User: How does an antibody grip a site that mixes charged side chains, hydrophobic patches and exposed loop backbone? The target is an LpdD-like chaperone-like domain-containing protein from Lachnospiraceae.

Target: MKTFACNGEWRGRRITASVLVLDQGIRVDLYGGDLPHIGAVSAVSCDKRLETILFPGHREAALSESWAASLNRQTGMPVAVTAGIHYDGVTRADIEEIVKVTEEMRKQVMEKISLL

Starting Fv: VH: EVQLLESGGGLVQPGGSLRLSCAASGFISSVDEMSWVRQAPGKGLEWVSSIILLNGKTYYADSVKGRFTISRDNSKNTLYLQMNSLRAEDTAVYYCARLNGLDLGPVTDDPVWGQGTTVTVSS VL: QAVLTQPASLSASPGASASLTCTLRSGFNVGDYDIYWYQQKPGSPPQYLLRYKSDSDKQQGSGVPSRFSGSKDASANAGILLISGLQSEDEADYYCMIWDNHRNVFGGGTKLTVL

Co-folded model of the target and the binder:
Amino acid sequence: MKTFACNGEWRGRRITASVLVLDQGIRVDLYGGDLPHIGAVSAVSCDKRLETILFPGHREAALSESWAASLNRQTGMPVAVTAGIHYDGVTRADIEEIVKVTEEMRKQVMEKISLL
Amino acid sequence: EVQLLESGGGLVQPGGSLRLSCAASGFISSVDEMSWVRQAPGKGLEWVSSIILLNGKTYYADSVKGRFTISRDNSKNTLYLQMNSLRAEDTAVYYCARLNGLDLGPVTDDPVWGQGTTVTVSS
Amino acid sequence: QAVLTQPASLSASPGASASLTCTLRSGFNVGDYDIYWYQQKPGSPPQYLLRYKSDSDKQQGSGVPSRFSGSKDASANAGILLISGLQSEDEADYYCMIWDNHRNVFGGGTKLTVL
């Protein structure tokens, strides 16, 4: 069992991926910004089926799904990802920048996993 | 500023096919969810279909599932709605809209609607 | 699935206030959702008015007068559009909308008549 974190930053606020690597699975909690929370939970099983629980009023599903699918494709293991990132007063261009930060974080997480 | 312009409407017989286009000018983010919404004559607004630009996932109203396909041209800022097996009840003004997207906080950008294109399904 | 219900029509006098309701089907909590409001005049696309989730999480559309405001009635499980100081140009159809689980759910619309 291994645990580690990967951090990014946007406008002075941290975004964190907390990663737990088990013998038969990977769990990621992706959270940050002005109000870290849980908005979506995605899981991918060994049979590549993706399931998502999206909490009422939240829209992070594309983020949790992208991380779950990518890590499952890399490792062949079951993956569960929670996502909850919130910033006050953002434009769509700002959101695209934040997503790029999370994509770089995902690449770092994937690299760290490959070295285990 | 974002502007949306629909095209491809017209008169078509039941069972026929038609493809609508939505040309976007200005900034459309990869995190946006683009939608088609229709309005039958004298009726209210009805959501038809959406596509999430980030991952290409598509969603459909039950009334059009299996007959309509939303898609995006990756090389252009254009959305499409392929409409097959058209029925009289598909007669409507079809709007392209950016209503939603990945929401990481209170968004300051307004929803955007096109002017609409008319589809008439009649013998 | 979520369903939004609006009264078909409402009348109010110039200078008065109109309170347009948008009731969310039981089993869904109106407190969890952004309620979007649109105005539509004949022959035109819908025009965005505002979004309301809470007093600390709301947005007025660009150029929309402050006499348009949103709220919620938790006991009725409803979103509310308040139009104060009614003017003749406020006569229009009004739609509410929520986004729920990748669906855009519209109410049936309310025709507001200003007499």
């Amino acid at each position: 069992m291994k645990t580690f974190a990967c951090n990014g930053e946007w406008r002075g606020r941290r975004i964190t991926a907390s990663v737990l690597v088990l013998d038969q699975g990977i769990r990621v909690d992706l959270y940050g910004g002005d109000l870290p929370h849980i908005g979506a939970v995605s899981a991918v099983s060994c049979d590549k089926r993706l399931e998502t629980i999206l909490f009422p009023g939240h829209r992070e599903a594309a983020l949790s799904e992208s991380w779950a699918a990518s890590l499952n494709r890399q490792t062949g293991m079951p993956v569960a990802v929670t996502a909850g990132i919130h910033y006050d007063g953002v434009t769509r261009a700002d959101i695209e920048e934040i997503v790029k930060v999370t994509e770089e974080m995902r690449k770092q997480v994937m690299e760290k996993i490959s070295l285990l | 500023e974002v502007q949306l312009l629909e095209s491809g409407g017209g008169l078509v017989q039941p069972g026929g096919s038609l493809r609508l286009s939505c040309a976007a000018s200005g900034f459309i983010s990869s995190v946006d969810e683009m939608s088609w919404v229709r309005q039958a004559p004298g009726k209210g607004l009805e959501w038809v279909s959406s596509i999430i630009l980030l991952n290409g996932k598509t969603y459909y109203a039950d009334s059009v599932k299996g007959r309509f396909t939303i898609s995006r041209d990756n090389s252009k800022n254009t959305l499409y709605l392929q409409m097959n097996s058209l029925r009289a009840e598909d007669t409507a003004v079809y709007y392209c809209a950016r209503l939603n997207g990945l929401d990481l906080g209170p968004v300051t950008d307004d929803p955007v609607w096109g002017q609409g294109t008319t589809v008439t399904v009649s013998s | 699935q979520a369903v939004l219900t609006q009264p078909a029509s409402l009348s109010a006098s110039p200078g008065a206030s109109a309170s347009l309701t948008c009731t969310l089907r039981s089993g869904f909590n109106v407190g969890d959702y952004d309620i979007y409001w649109y105005q539509q005049k004949p022959g035109s696309p819908p025009q965005y008015l505002l979004r309301y989730k809470s007093d600390s999480d709301k947005q007025q559309g660009s150029g929309v007068p402050s006499r348009f405001s949103g709220s919620k009635d938790a006991s009725a499980n409803a979103g509310i559009l308040l139009i104060s100081g009614l003017q003749s140009e406020d006569e229009a159809d009004y739609y509410c909308m929520i986004w729920d689980n990748h669906r855009n759910v519209f109410g049936g619309g309310t025709k507001l008549t200003v007499l």

Advisor: It has to repay the cost of stripping water from those polar groups. Every structure and outcome here is computed, with none measured at the bench. Binder residues carry HC (heavy chain) or LC (light chain), numbered sequentially along each; unprefixed residues are the target's. Each variant is built on and compared with the reference, the best design so far.

User: Could HC p.Ser29Lys boost binding?

Advisor: No, it is predicted to reduce binding. Serine hydrogen-bonds to Glu96, whereas lysine lies against Arg92, Ala93 and Glu96 without forming a salt bridge. HC Phe27 also loses Ala93. The added bulk apparently fails to repay these losses.

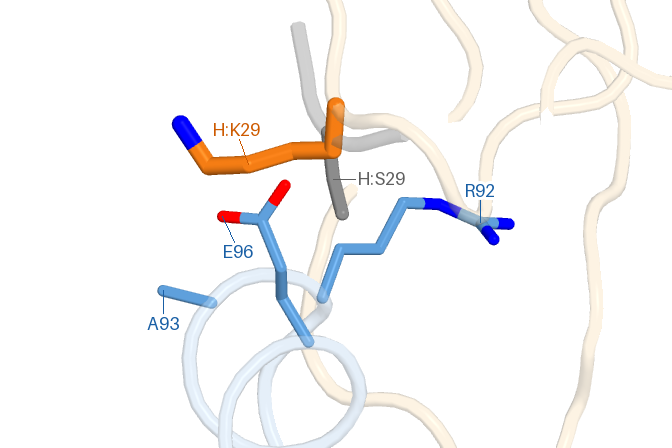
HC p.Ser29Lys beside Arg92, Ala93 and Glu96, with the old side chain gray, the new orange and target residues blue. Throughout, dashed lines are the polar contacts of just the one model drawn; the text follows the consensus of the predictions, so the two can differ.

User: Is HC p.Thr108His/LC p.His102Tyr likely to hurt the interaction?

Advisor: Yes, it is expected to hurt. HC His108 keeps threonine's backbone bond to Val90, and LC Tyr102 settles against Leu54 and Ala61, which histidine only grazes, while bonding to Glu65. HC Phe27 loses Ala93, but the contacts don't readily explain the decline.

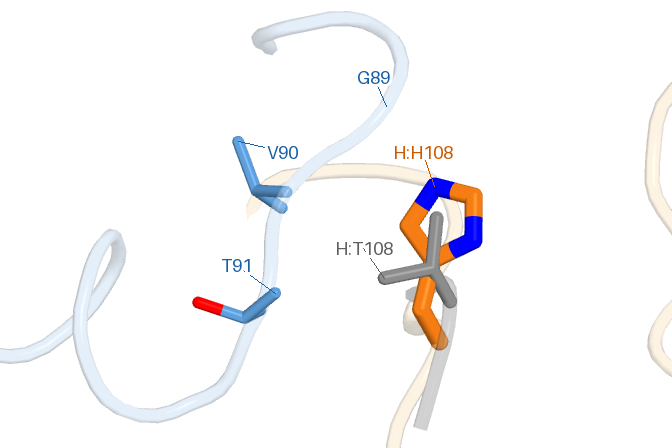
HC p.Thr108His beside Gly89, Val90 and Thr91.

User: Does HC p.Asp32Asn/LC p.Tyr33Trp make a weaker binder?

Advisor: Yes, it is predicted to be weaker. Neutral asparagine gives up aspartate's salt bridge to Arg92, and HC Ser29 loses its Glu96 hydrogen bond. That may outweigh tryptophan's closer fit against Pro56 and a new bridge from HC Asp103 to Arg92.

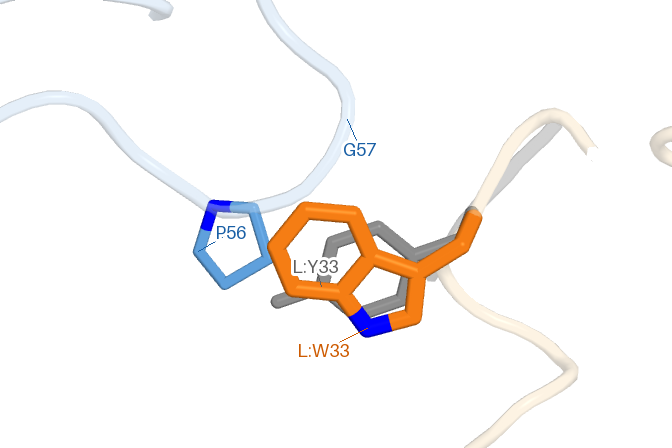
LC p.Tyr33Trp beside Pro56 and Gly57.

User: What does HC p.Phe27Arg/LC p.Lys53Arg do to binding?

Advisor: It weakens predicted binding. HC Arg27 trades contact with Ala93 for a Glu96 salt bridge, but sits near Lys100, which may repel it. LC Arg53 gains a bond to the Gly57 backbone, while HC Ser30 loses its bond to Glu96.

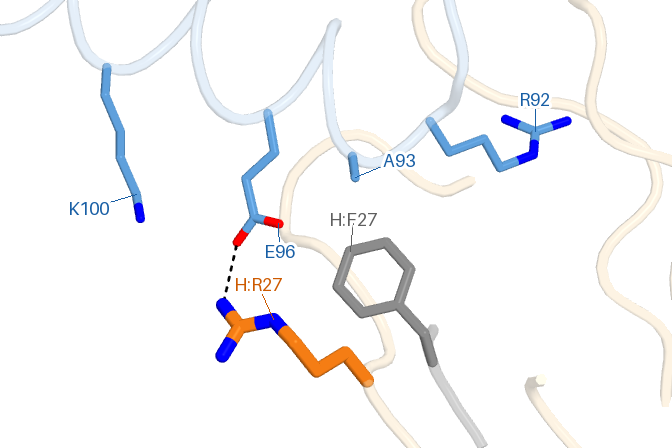
HC p.Phe27Arg among Arg92, Ala93, Glu96 and Lys100.

User: Could HC p.Lys57Arg/HC p.Asn100Tyr raise affinity?

Advisor: No, it lowers the modelled affinity. Arginine preserves lysine's bridge to Glu65 and reaches Leu50, but tyrosine merely rests against Arg59, where asparagine makes a hydrogen bond. The ring may fit poorly, though either edit could be responsible.

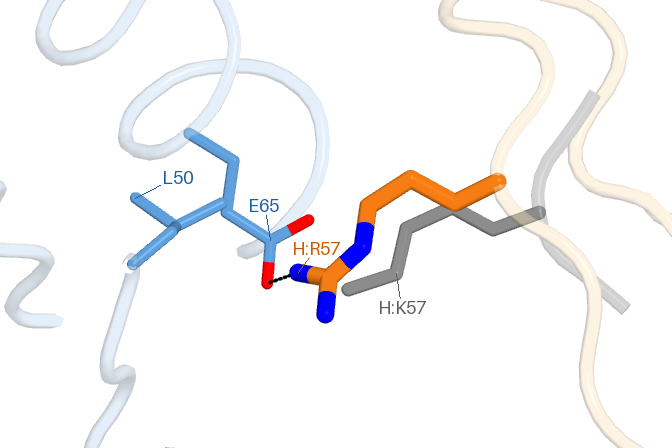
HC p.Lys57Arg beside Leu50 and Glu65.

User: Would HC p.Ser29Ile/HC p.Thr108Pro harm the interaction?

Advisor: Yes, the predicted harm is large. Proline has no backbone NH to donate, and HC positions 108 and 106 both lose their backbone bonds to Val90. Isoleucine touches Arg92 and Glu96, but the hydrogen bonds from HC positions 29 and 30 to Glu96 disappear. Disrupting two polar anchors plausibly explains the severity.

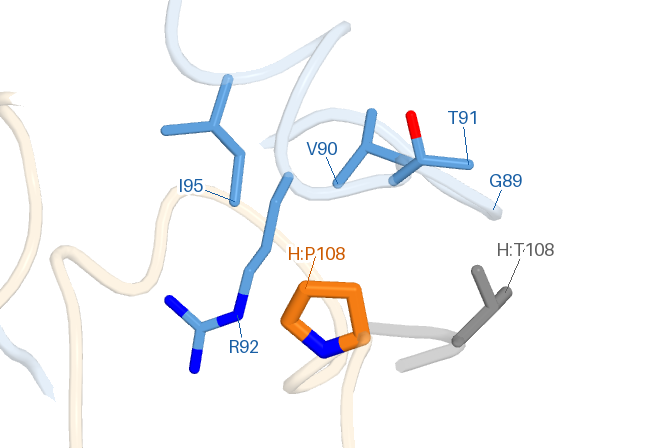
HC p.Thr108Pro near Gly89, Val90, Thr91 and Arg92.

User: Does HC p.Pro106Ser weaken the binder?

Advisor: No, it is modelled as stronger and becomes the reference. Proline touches His86 and Asp88 and bonds to Val90. Serine drops the His86 contact but pairs backbone to backbone with Tyr87, Gly89 and Val90, probably helped by a freed NH and greater flexibility.

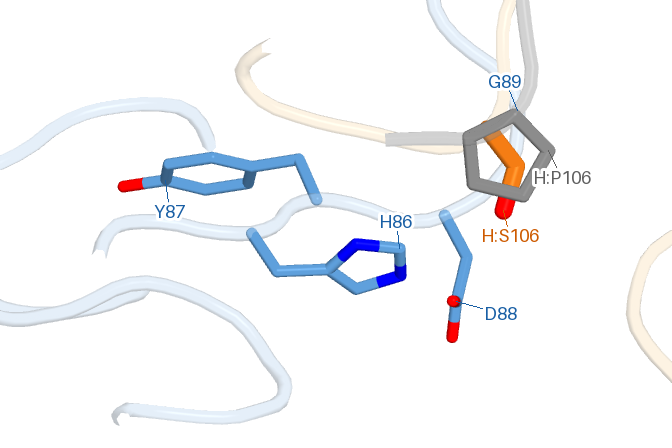
HC p.Pro106Ser beside His86, Tyr87, Asp88 and Gly89.

User: How does HC p.Asp32Leu/HC p.Asp109Gln affect binding?

Advisor: It greatly weakens computed binding. Both aspartates form salt bridges with Arg92. Their replacements still touch it, and glutamine retains the bond to its backbone, but neither offsets its charge. Removing both partners at once is the likely cost.

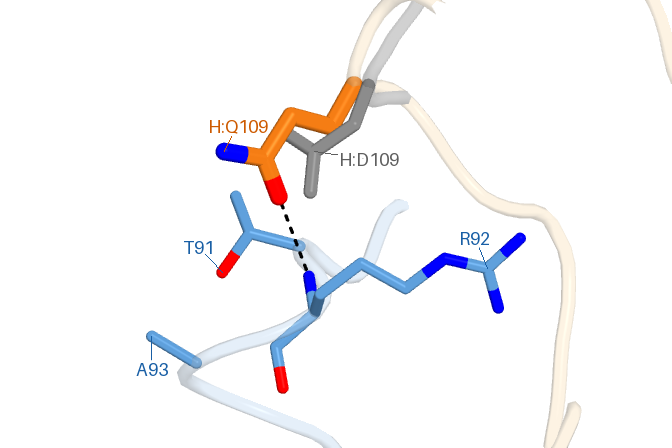
HC p.Asp109Gln beside Thr91, Arg92 and Ala93.

User: Could HC p.Leu54Tyr/LC p.Trp99Tyr boost binding?

Advisor: Yes, a boost is predicted, and both edits join the reference. Where leucine only brushes Ala62, HC Tyr54 covers Ala62 and Val99 and hydrogen-bonds to Glu103. LC Tyr99 keeps Arg59 but loses the target's Leu54, and HC Asp109 loses its Arg92 bridge. The new helix contacts may drive the gain, although neither edit is tested alone.

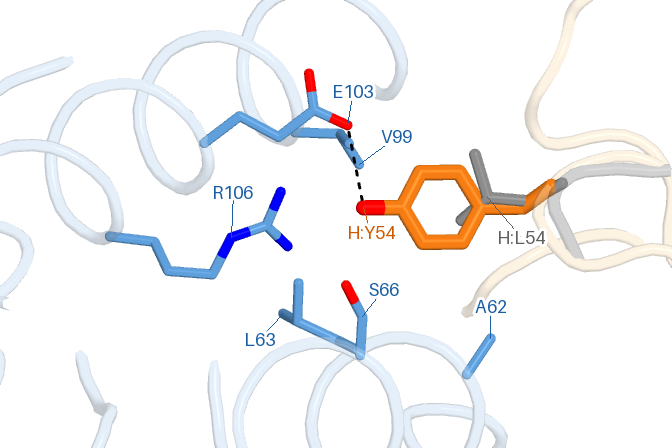
HC p.Leu54Tyr near Ala62, Val99 and Glu103.

User: Is HC p.Asn100His/HC p.Ser106Asp likely to hurt?

Advisor: Yes, binding is expected to suffer. Histidine stays against Arg59 but loses asparagine's hydrogen bonds to Arg59 and Arg92. Aspartate gains a bond to His86, yet forfeits the Gly89 backbone bond and brings negative charge near Asp88, probably an unfavorable exchange.

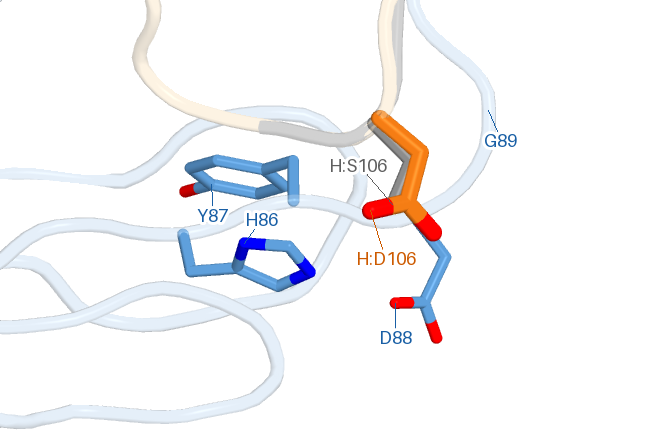
HC p.Ser106Asp beside His86, Tyr87, Asp88 and Gly89.

User: Does HC p.Asn100Gly/HC p.Asp109Glu give a weaker binder?

Advisor: No, a stronger one is predicted, and it becomes the reference. Glutamate keeps aspartate's contacts with Thr91 and Arg92, while glycine surrenders the bonds to Arg59 and Arg92. HC Leu102 gains Ala62, so glycine may let the loop resettle, but the contacts give no clear explanation.

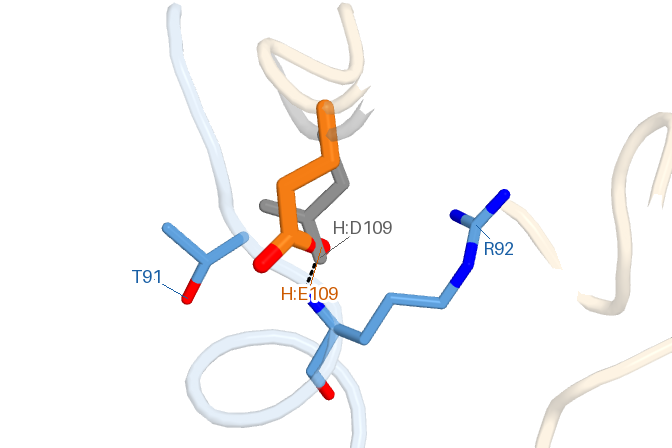
HC p.Asp109Glu beside Thr91 and Arg92.

User: What does HC p.Glu109Asn/LC p.His102Met do?

Advisor: Nothing notable; predicted binding holds steady and the reference stays. Asparagine, like glutamate, touches Thr91 and bonds to the Arg92 backbone, suggesting that charge is dispensable here. Methionine keeps histidine's contact with the target's Leu54 and adds Thr52.

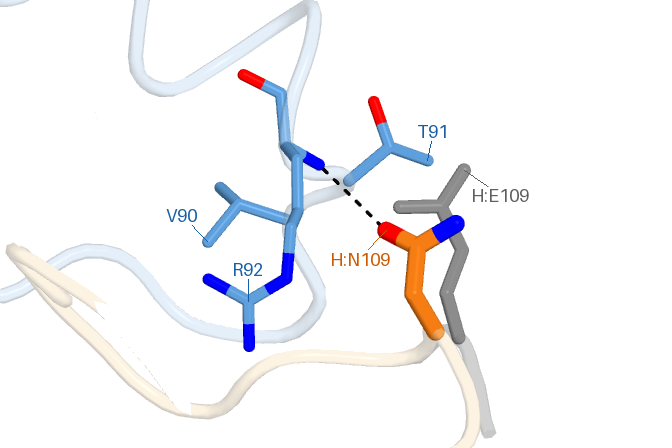
HC p.Glu109Asn beside Val90, Thr91 and Arg92.

User: Could HC p.Ser106Tyr/HC p.Thr108Asn improve binding?

Advisor: No, it is expected to reduce binding. The backbone pairing survives and tyrosine adds contact with Asp88 and Gly89, but threonine's extra hydrogen bond to Val90 goes. HC Leu102 and HC Leu104 also lose Ala62 and Leu63 respectively, hinting at a displaced loop.

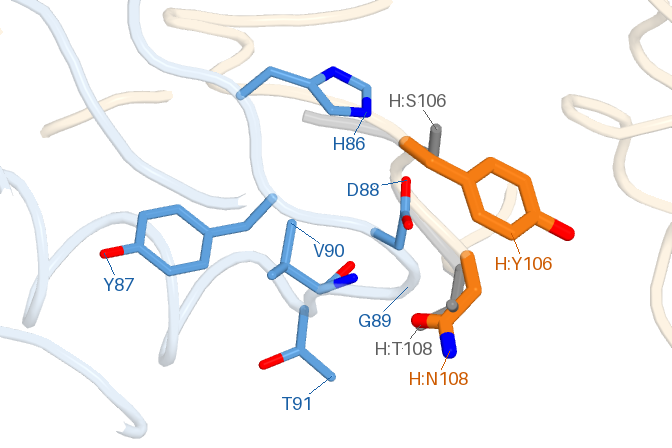
HC p.Ser106Tyr/HC p.Thr108Asn along His86 to Thr91.

User: Would HC p.Gly100Pro/HC p.Leu102Ile hurt the interaction?

Advisor: Yes, the computed interaction is weaker. Proline adds a backbone bond to Arg59, and isoleucine keeps Ala62 while swapping Glu60 for Val99. Arg59 changes salt-bridge partner from HC Asp103 to HC Glu33. These more constrained residues may distort the loop.

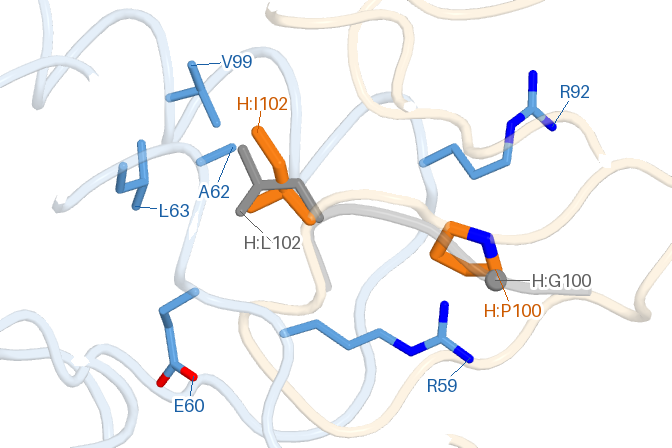
HC p.Gly100Pro/HC p.Leu102Ile near Arg59, Glu60, Ala62 and Val99.

User: Which design is best overall?

Advisor: The reference carrying HC p.Leu54Tyr/HC p.Asn100Gly/HC p.Pro106Ser/HC p.Asp109Glu/LC p.Trp99Tyr. Its predicted binding is far better than the starting design's, and its interface is modelled with confidence.

Final Fv: VH: EVQLLESGGGLVQPGGSLRLSCAASGFISSVDEMSWVRQAPGKGLEWVSSIILYNGKTYYADSVKGRFTISRDNSKNTLYLQMNSLRAEDTAVYYCARLGGLDLGSVTEDPVWGQGTTVTVSS VL: QAVLTQPASLSASPGASASLTCTLRSGFNVGDYDIYWYQQKPGSPPQYLLRYKSDSDKQQGSGVPSRFSGSKDASANAGILLISGLQSEDEADYYCMIYDNHRNVFGGGTKLTVL

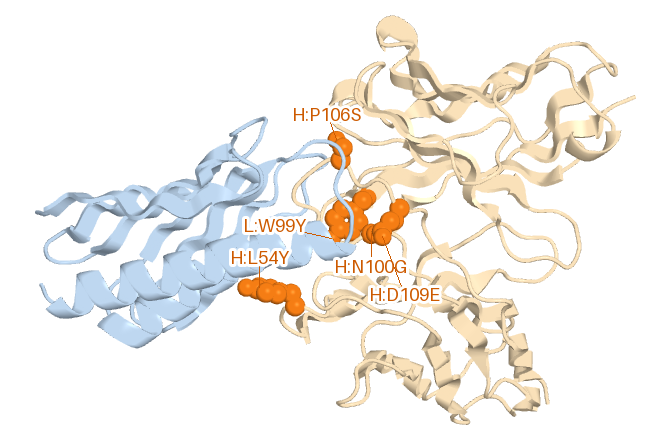
The final complex, with the target pale blue, the binder pale orange and changed side chains as orange spheres.

User: So what does this target want from a binder?

Advisor: The predictions favor an HC CDR3 whose backbone pairs with Tyr87, Gly89 and Val90, with small, neutral serine at HC 106, threonine at HC 108 and glycine at HC 100. HC Leu104 fills the hydrophobic patch of Leu63, Ile85, Ile95 and Ile98, while HC Tyr54 offers a ring to Ala62 and Val99 and a hydrogen bond to Glu103.

Around these, they favor complementary polar groups: HC Asp32 and HC Asp103 for Arg92, the latter also for Arg59, HC Lys57 for Glu65, and HC Ser29 for Glu96. HC 109 appears to accept an acid or an amide that bonds to the Arg92 backbone.

They argue against proline at HC 106 or 108, bulk at HC 29, like charges near Asp88 or Lys100, and neutralizing HC Asp32. Most edits come in pairs, so most of these single-position preferences remain inferences.